The target is a DUF4326 domain-containing protein: MPQRIQRKRTKGWRMPEGAVYVGRPTKWGNPWQVGPAMSPAGAVWRYNDAALGRLGRFAYGVPDVATIRAELAGRDLACWCPLGRPCHADVLLELANGGDPQ

The starting nanobody, numbered sequentially along its chain, is: QVQLQESGGGLVQAGGSLRLSCAASGYISKLNTNAWYRQAPGKEREFVAAILSKDEEEYADSVKGRFTISRDNAKNTVYLQMNSLKPEDTAVYYCAASRLRRLFILDYWGQGTQVTVSS

Predicted starting complex, target first:
């Protein structure tokens, strides 16, 4: 099952084979940066809405679901965010790999 | 399999308060995230608030500090307490929910309830 991976700055860490880095400045990066006026959850939900087409013209730079599925399905996704903190990579995993409702 | 029904909308003066409810029926043991969205005339539907599996609450910046999402699992009902209402909060409010094991894909949506805030 595809998983979210925390990219690390520690000596010796390297990207696992087949994983995709989805942080900035790649096209997968979240344009809504966390800061004093933007919580991690706030940034993630905006990313989700943009990818699902709910933001119209304000979704500049966020790939649509079709692109996410085509390029990221089955791939582990890496970003800098600590595991357990909300991250746009969670959105990408869910949109890329969403199963049939049963 | 899951039906969501909003209630509690209405007309309120600016500065006032309103509490929306979202009652769930059907296969409700399979829900994970509950969320509120809103859509003003001529605008796209936008995120308002969510409550996740560990009761983590998340808010749009425009409502943070004024709105509170909560969940009563015994009643299968999600609430949105809206305080310090502004005319800009006028919209149809929708509740939504995800299936188990989903956080962000919202599988079920209610029909919406109108909130109108007059100046």
């Amino acid at each position: 099952m595809p998983q979210r991976i925390q990219r690390k700055r520690t000596k010796g860490w390297r990207m696992p084979e087949g994983a995709v880095y989805v942080g900035r400045p790649t096209k997968w990066g979240n344009p809504w940066q966390v800061g004093p006026a933007m919580s991690p959850a706030g940034a993630v939900w905006r990313y989700n809405d943009a990818a699902l087409g709910r933001l119209g013209r304000f979704a500049y730079g966020v790939p649509d679901v079709a692109t996410i599925r085509a390029e990221l399905a089955g791939r582990d996704l890496a970003c800098w965010c600590p595991l357990g903190r909300p991250c746009h990579a969670d959105v990408l995993l869910e949109l890329a790999n969403g199963g049939d409702p049963q | 399999q899951v039906q969501l029904q909003e209630s509690g909308g209405g007309l309120v003066q600016a500065g006032g308060s309103l509490r929306l409810s979202c009652a769930a029926s059907g296969y409700i043991s399979k829900l994970n995230t509950n969320a509120w969205y809103r859509q003003a005339p001529g605008k796209e539907r936008e995120f308002v608030a969510a409550i996740l599996s560990k009761d983590e609450e998340e808010y749009a910046d425009s409502v943070k500090g004024r709105f509170t999402i909560s969940r009563d699992n015994a009643k299968n009902t999600v609430y949105l307490q809206m305080n310090s209402l502004k005319p800009e909060d006028t919209a149809v409010y929708y509740c939504a929910a995800s299936r188990l094991r989903r956080l962000f894909i919202l599988d079920y949506w209610g029909q919406g309830t109108q909130v109108t805030v007059s100046s």

All structures and binding outcomes here are computational predictions, not measurements.

## Arg102Glu

Arg102, in the binder's CDR3, rests against Glu94 on a target helix, and Arg102Glu reverses its charge. The variant comes out far behind in the prediction, so the starting sequence remains the working design. It cannot be placed reliably on the target, which leaves no new contacts to inspect. The likely trouble is repulsion between the new carboxylate and that of target Glu94.

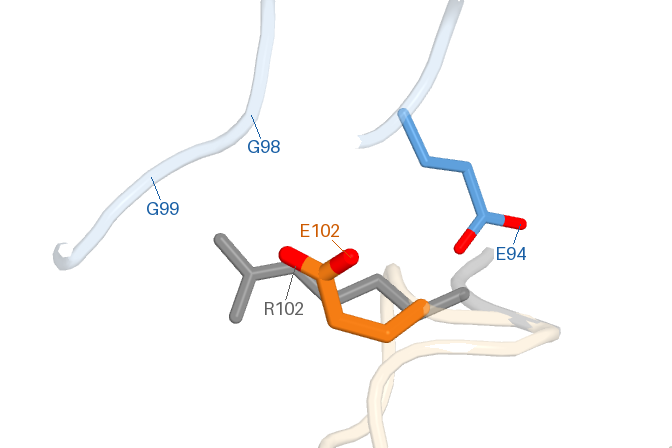
Arg102Glu near target Glu94, Gly98 and Gly99, with the old side chain in gray, the new one in orange and target residues in blue. In every panel, a dashed line is a polar contact in that particular model; a bond that most other predictions lack is treated as absent in the text.

## Phe104Tyr

Phe104Tyr adds a hydroxyl to a CDR3 ring that sits among target Val44, Trp45, Asp90, Val91 and Glu94, while the residue's backbone hydrogen-bonds to target Asn48 and Glu94. The prediction puts this variant ahead, and it becomes the working design.

Tyrosine keeps the backbone bonds and the packing, except against target Glu94. Elsewhere, binder Tyr37 gains contact with target Trp45 as binder Thr33 loses it, and binder Asp61 trades a salt bridge with target Arg46 for contact with Met38 and a hydrogen bond to Ser39. The hydroxyl has no evident partner, so the gain may come from a small reseating of the whole binder.

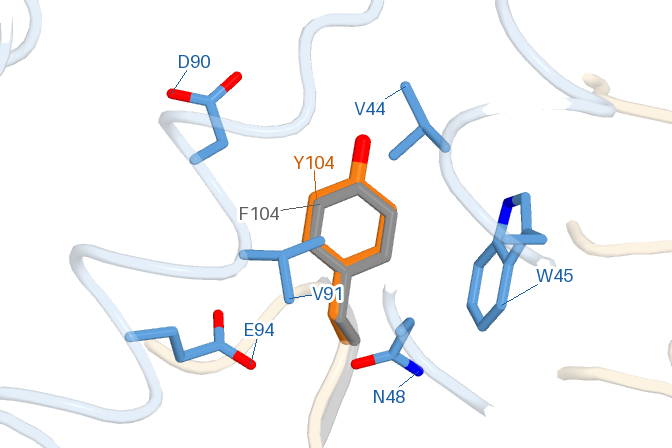
Phe104Tyr among target Val44, Trp45, Asn48, Asp90, Val91 and Glu94.

## Leu103Arg

Next door in CDR3, Leu103 holds target Glu94 only through a backbone hydrogen bond, and Leu103Arg gives it a long, positive side chain. This comes out ahead in the prediction and is carried forward. Arg103 preserves the backbone bond and adds a salt bridge to target Asp90, while binder Tyr37 slips off target Trp45. Asp90 and Glu94 lie about a turn apart on the target helix, and that acidic face probably suits arginine better than leucine.

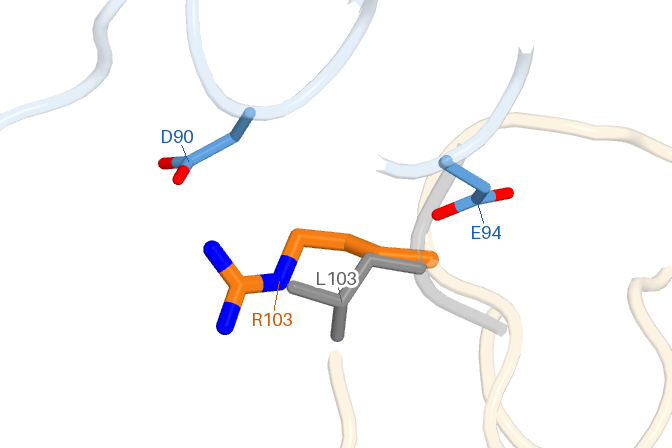
Leu103Arg beside target Asp90 and Glu94.

## Arg99Tyr

Arg99Tyr puts a neutral aromatic ring in place of a CDR3 arginine that only grazes Gln102, the target's terminal residue. The variant comes out about level in the prediction, and the working design keeps Arg99. The new tyrosine finds no lasting partner on the target, although binder Tyr104 now leans on target Glu94. Position 99 seems too peripheral for this exchange to matter.

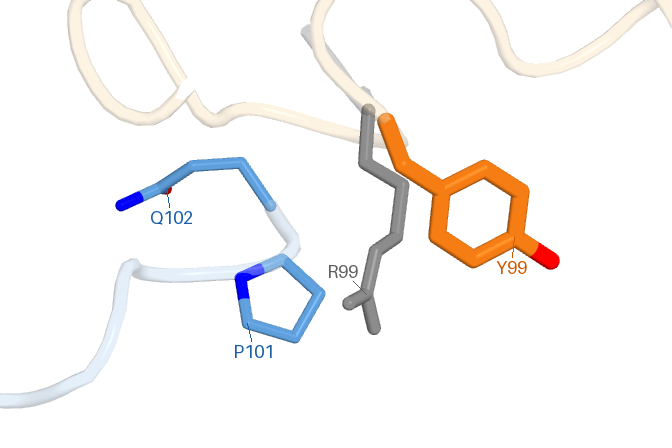
Arg99Tyr near target Pro101 and Gln102.

## Leu106Val

Leu106 in CDR3 lies against target Trp45. Leu106Val shortens the side chain and moves its branch next to the backbone. In the prediction the variant falls far behind, so leucine stays. Val106 loses the contact with target Trp45 and makes a backbone hydrogen bond to target Arg54, while binder Tyr37 returns to the tryptophan. These gains apparently cannot replace leucine's reach or its influence on the shape of the loop.

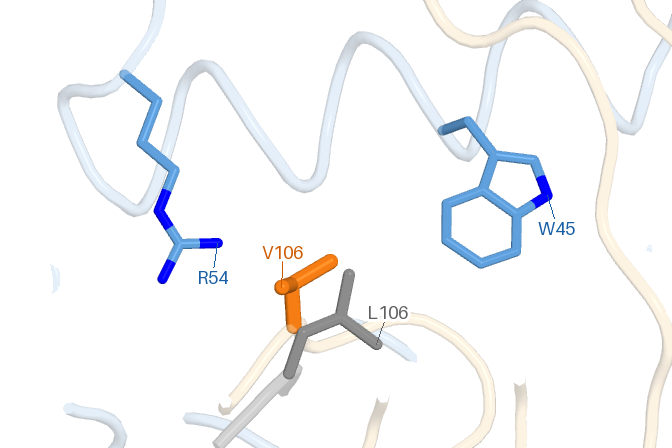
Leu106Val with target Trp45 and Arg54.

## Arg102Thr

Arg102Thr replaces the CDR3 arginine lying against target Glu94 with a short, neutral, polar residue. It comes out behind in the prediction and is dropped. Threonine still touches target Glu94, and binder Tyr104 picks up packing there too, so contact alone does not seem to be enough. Charge is the simplest reading of position 102: beside this glutamate, positive does best, neutral worse and negative far worse.

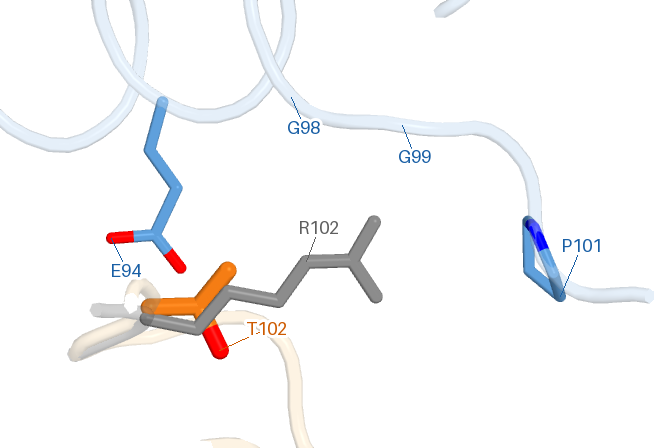
Arg102Thr near target Glu94, Gly98, Gly99 and Pro101.

## Glu58Met

Over in CDR2, Glu58 touches target Ala41 and hydrogen-bonds to target Trp45. Glu58Met swaps it for a flexible, nonpolar chain of similar length. The variant moves ahead in the prediction, and Met58 joins Arg103 and Tyr104 in the working design.

Methionine gives up the hydrogen bond but settles against target Ala41, Trp45 and Pro86, and binder Arg103 adds packing against target Asp90. The patch around position 58 is largely hydrophobic, so covering it with methionine is probably worth more than a hydrogen bond from a carboxylate that must shed water to sit there.

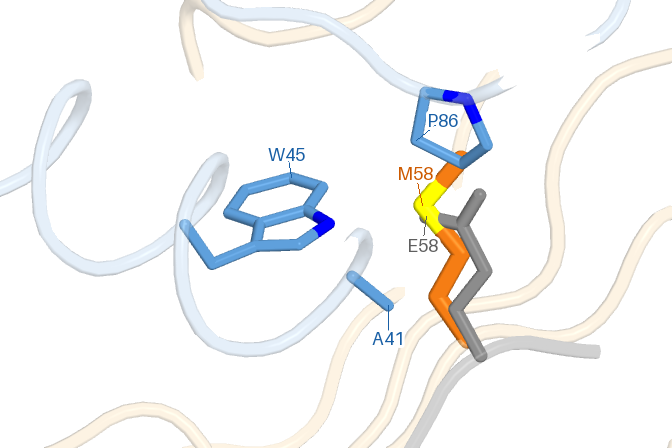
Glu58Met beside target Ala41, Trp45 and Pro86.

## Leu106Asp

In the updated working design, CDR3 Leu106 only brushes target Trp45 and Arg54. Leu106Asp puts a short acidic side chain there. The prediction leaves this variant far behind, and it is discarded. No dependable binding arrangement emerges, so there is no evidence of a salt bridge to target Arg54. Leucine may be filling a sheltered, nonpolar space where a charge is costly.

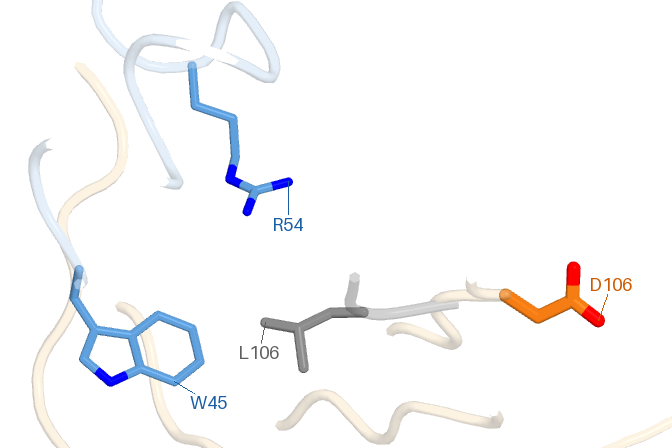
Leu106Asp, with the variant laid onto the earlier design's pose, near target Trp45 and Arg54.

## Ala50Leu

The methyl group of Ala50, in CDR2, sits against target Trp45, and Ala50Leu offers that ring a larger hydrophobic partner. The result is far behind in the prediction, so alanine is retained.

Leu50 still meets the tryptophan, and binder Tyr104 and Leu106 gain packing against target Glu94 and Trp45, respectively. However, binder Met58 comes away from target Pro86, and binder Asp61 loses its contact with target Met38 and its hydrogen bond to Ser39. The extra bulk probably acts as a wedge, lifting that side of the interface.

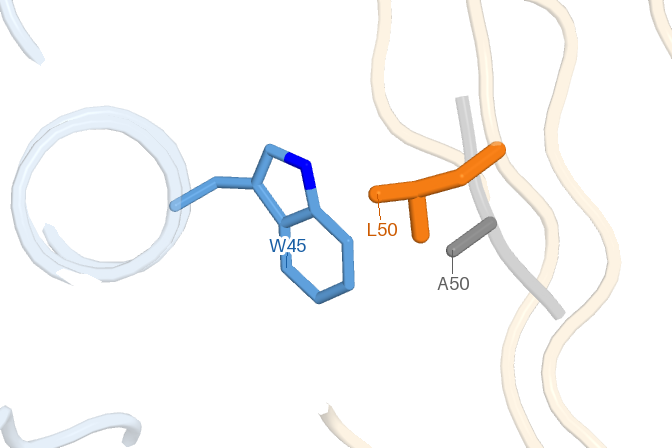
Ala50Leu next to target Trp45.

## Leu106Glu

Leu106Glu brings an acid with more reach than aspartate to the CDR3 site where leucine skims target Trp45 and Arg54. It lands far behind in the prediction and is not kept. The binder docks differently, and Glu106 has no persistent contact with the target. Since both acids disturb the modelled complex, the problem is more likely lost hydrophobic character or added charge than side-chain length.

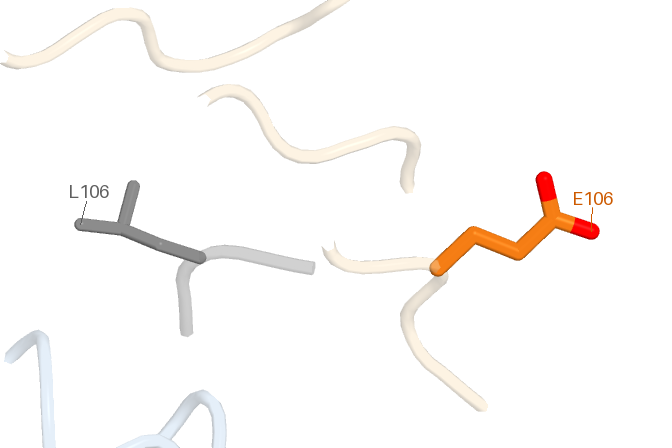
Leu106Glu, with the old binder laid onto the new pose and no target residue close enough to be drawn.

## Ile105Pro

Ile105 in CDR3 lies against target Glu94 and Leu95, and its backbone hydrogen-bonds to that glutamate. Ile105Pro closes the side chain into a ring with the backbone. This variant trails far behind in the prediction, and Ile105 stays.

Proline preserves the packing but, having no amide hydrogen, loses the bond. Binder Arg102 also loses its contact with target Glu94 and a hydrogen bond to the backbone of target Gly98, though binder Arg103 gains a salt bridge to target Glu94. The missing donor and the stiffer backbone probably both upset how the loop meets the helix.

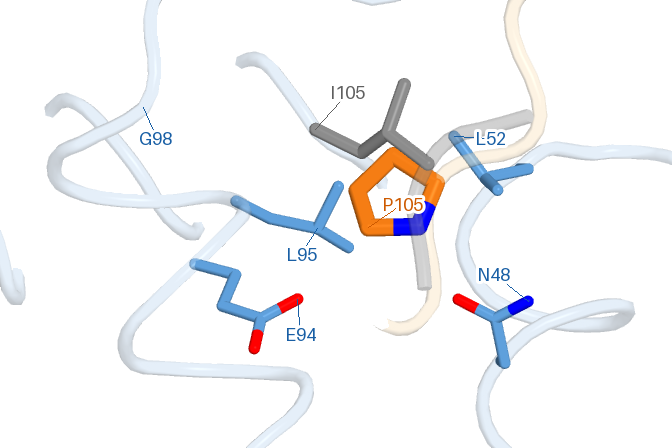
Ile105Pro among target Asn48, Leu52, Glu94, Leu95 and Gly98.

## Leu106Val with Met58

Leu106Val now appears in a binder carrying Met58, where the CDR3 leucine makes only glancing contact with target Trp45 and Arg54. It comes out far behind in the prediction, leaving the working design unchanged. Valine just reaches target Arg54, binder Tyr37 gains contact with target Trp45, and binder Asp61 loses packing against target Ser39. With so little direct contact to lose at position 106, the penalty suggests that leucine also supports the conformation of CDR3.

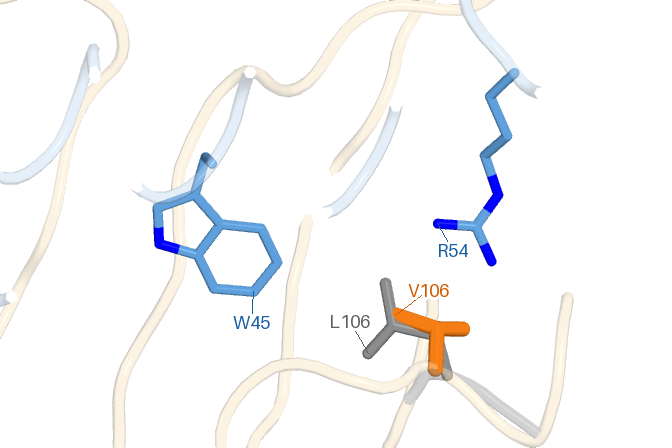
Leu106Val near target Trp45 and Arg54.

## Leu106Ile

Leu106Ile keeps the size and hydrophobicity of the CDR3 leucine at the fringe of target Trp45 and Arg54, changing only its branching. The prediction places it behind, and it is set aside. Ile106 rests on target Arg54. Binder Arg102 gains a hydrogen bond to the backbone of target Asp100 and binder Tyr104 packs against target Glu94, while binder Arg103 loses packing against target Asp90.

Isoleucine costs less than valine or the acids. That order suggests that nonpolar bulk matters here, and that a branch next to the backbone fits poorly.

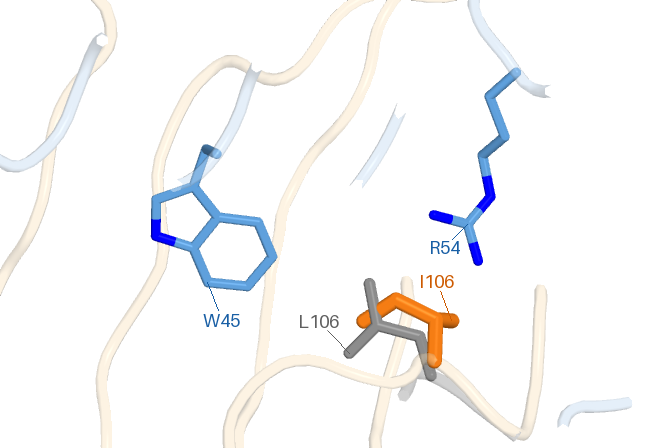
Leu106Ile beside target Trp45 and Arg54.

## Arg101His

Arg101 in CDR3 has no regular partner on the target, and Arg101His makes it smaller and mostly neutral. The two designs come out roughly even in the prediction, so Arg101 remains. Histidine does not engage the target either. Positive charge in this loop appears to count where it meets the acidic helix, at positions 102 and 103, and much less at 99 or 101.

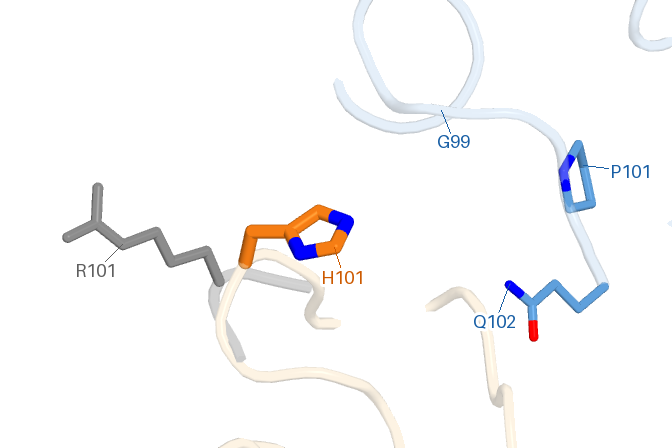
Arg101His near target Gly99, Pro101 and Gln102.

## Glu56Gln

Glu56Gln removes the charge from a CDR2 residue that lightly touches target Pro86, while keeping its shape. The variant is neither ahead nor behind to any clear degree in the prediction, and it is not adopted. Glutamine makes the same marginal contact, as one would expect of an edge position that stays mostly in water.

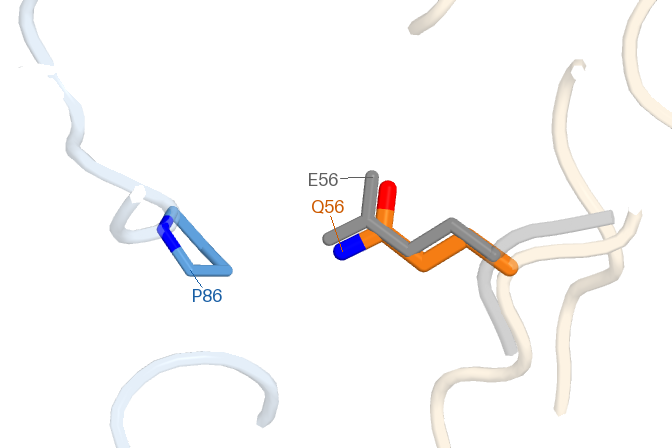
Glu56Gln near target Pro86.

## Tyr104Leu

Tyr104Leu puts an aliphatic side chain in place of the CDR3 ring nestled among target Val44, Trp45, Asp90 and Val91, at a residue whose backbone bonds to target Asn48 and Glu94. The mutation comes out far behind in the prediction, and tyrosine is kept.

Leucine retains the backbone bonds and touches target Trp45, Asp90, Val91 and Glu94, but no longer reaches Val44. Binder Arg102 loses its hold on target Glu94 and Gly98, and binder Arg103 its packing against target Asp90. An aromatic ring probably fills this space between the helices better and steadies the neighbouring arginines.

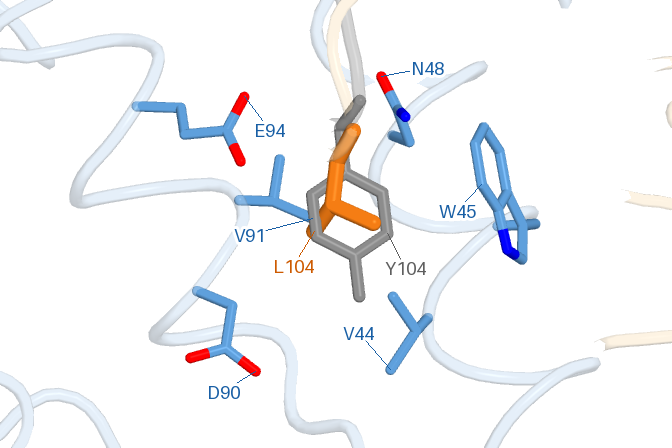
Tyr104Leu among target Val44, Trp45, Asn48, Asp90, Val91 and Glu94.

## The resulting design

The best design overall carries Glu58Met, Leu103Arg and Phe104Tyr. It comes out far ahead of the starting nanobody in the prediction, and its interface is modelled with confidence.

Its sequence is: QVQLQESGGGLVQAGGSLRLSCAASGYISKLNTNAWYRQAPGKEREFVAAILSKDEEMYADSVKGRFTISRDNAKNTVYLQMNSLKPEDTAVYYCAASRLRRRYILDYWGQGTQVTVSS

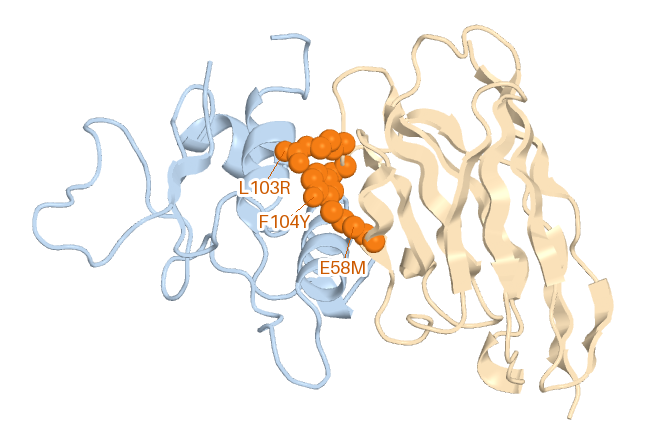
The whole final complex, with the target in pale blue, the binder in pale orange and the side chains changed by Glu58Met, Leu103Arg and Phe104Tyr as orange spheres.

## What this target wants from a binder

The predictions favor a CDR3 whose residues 102 to 105 lie along the target's acidic helix. They prefer arginine at 102 and 103, beside target Glu94 and Asp90, and an aromatic ring at 104, with tyrosine ahead of phenylalanine. At 105 they favor isoleucine, which covers target Leu95 while leaving a backbone amide free to bond to target Glu94.

The other centre is target Trp45, surrounded by binder Phe47, Ala50, Met58 and Tyr104. Here the predictions favor a small residue at 50, a flexible nonpolar one at 58, and leucine at nearby 106 despite its slight direct contact. The binder's framework extends the interface, with Tyr37 on target Asp49, Glu44 on target Leu55, and Asp61 on target Met38 and Ser39, though no variant tests framework positions. Binder positions 56, 99 and 101 each tolerate the substitution tried.

For predicted binding, the changes to avoid in the binder are removing or reversing the charge at 102, losing the ring at 104, placing proline at 105, adding bulk at 50, and putting an acidic or beta-branched side chain at 106.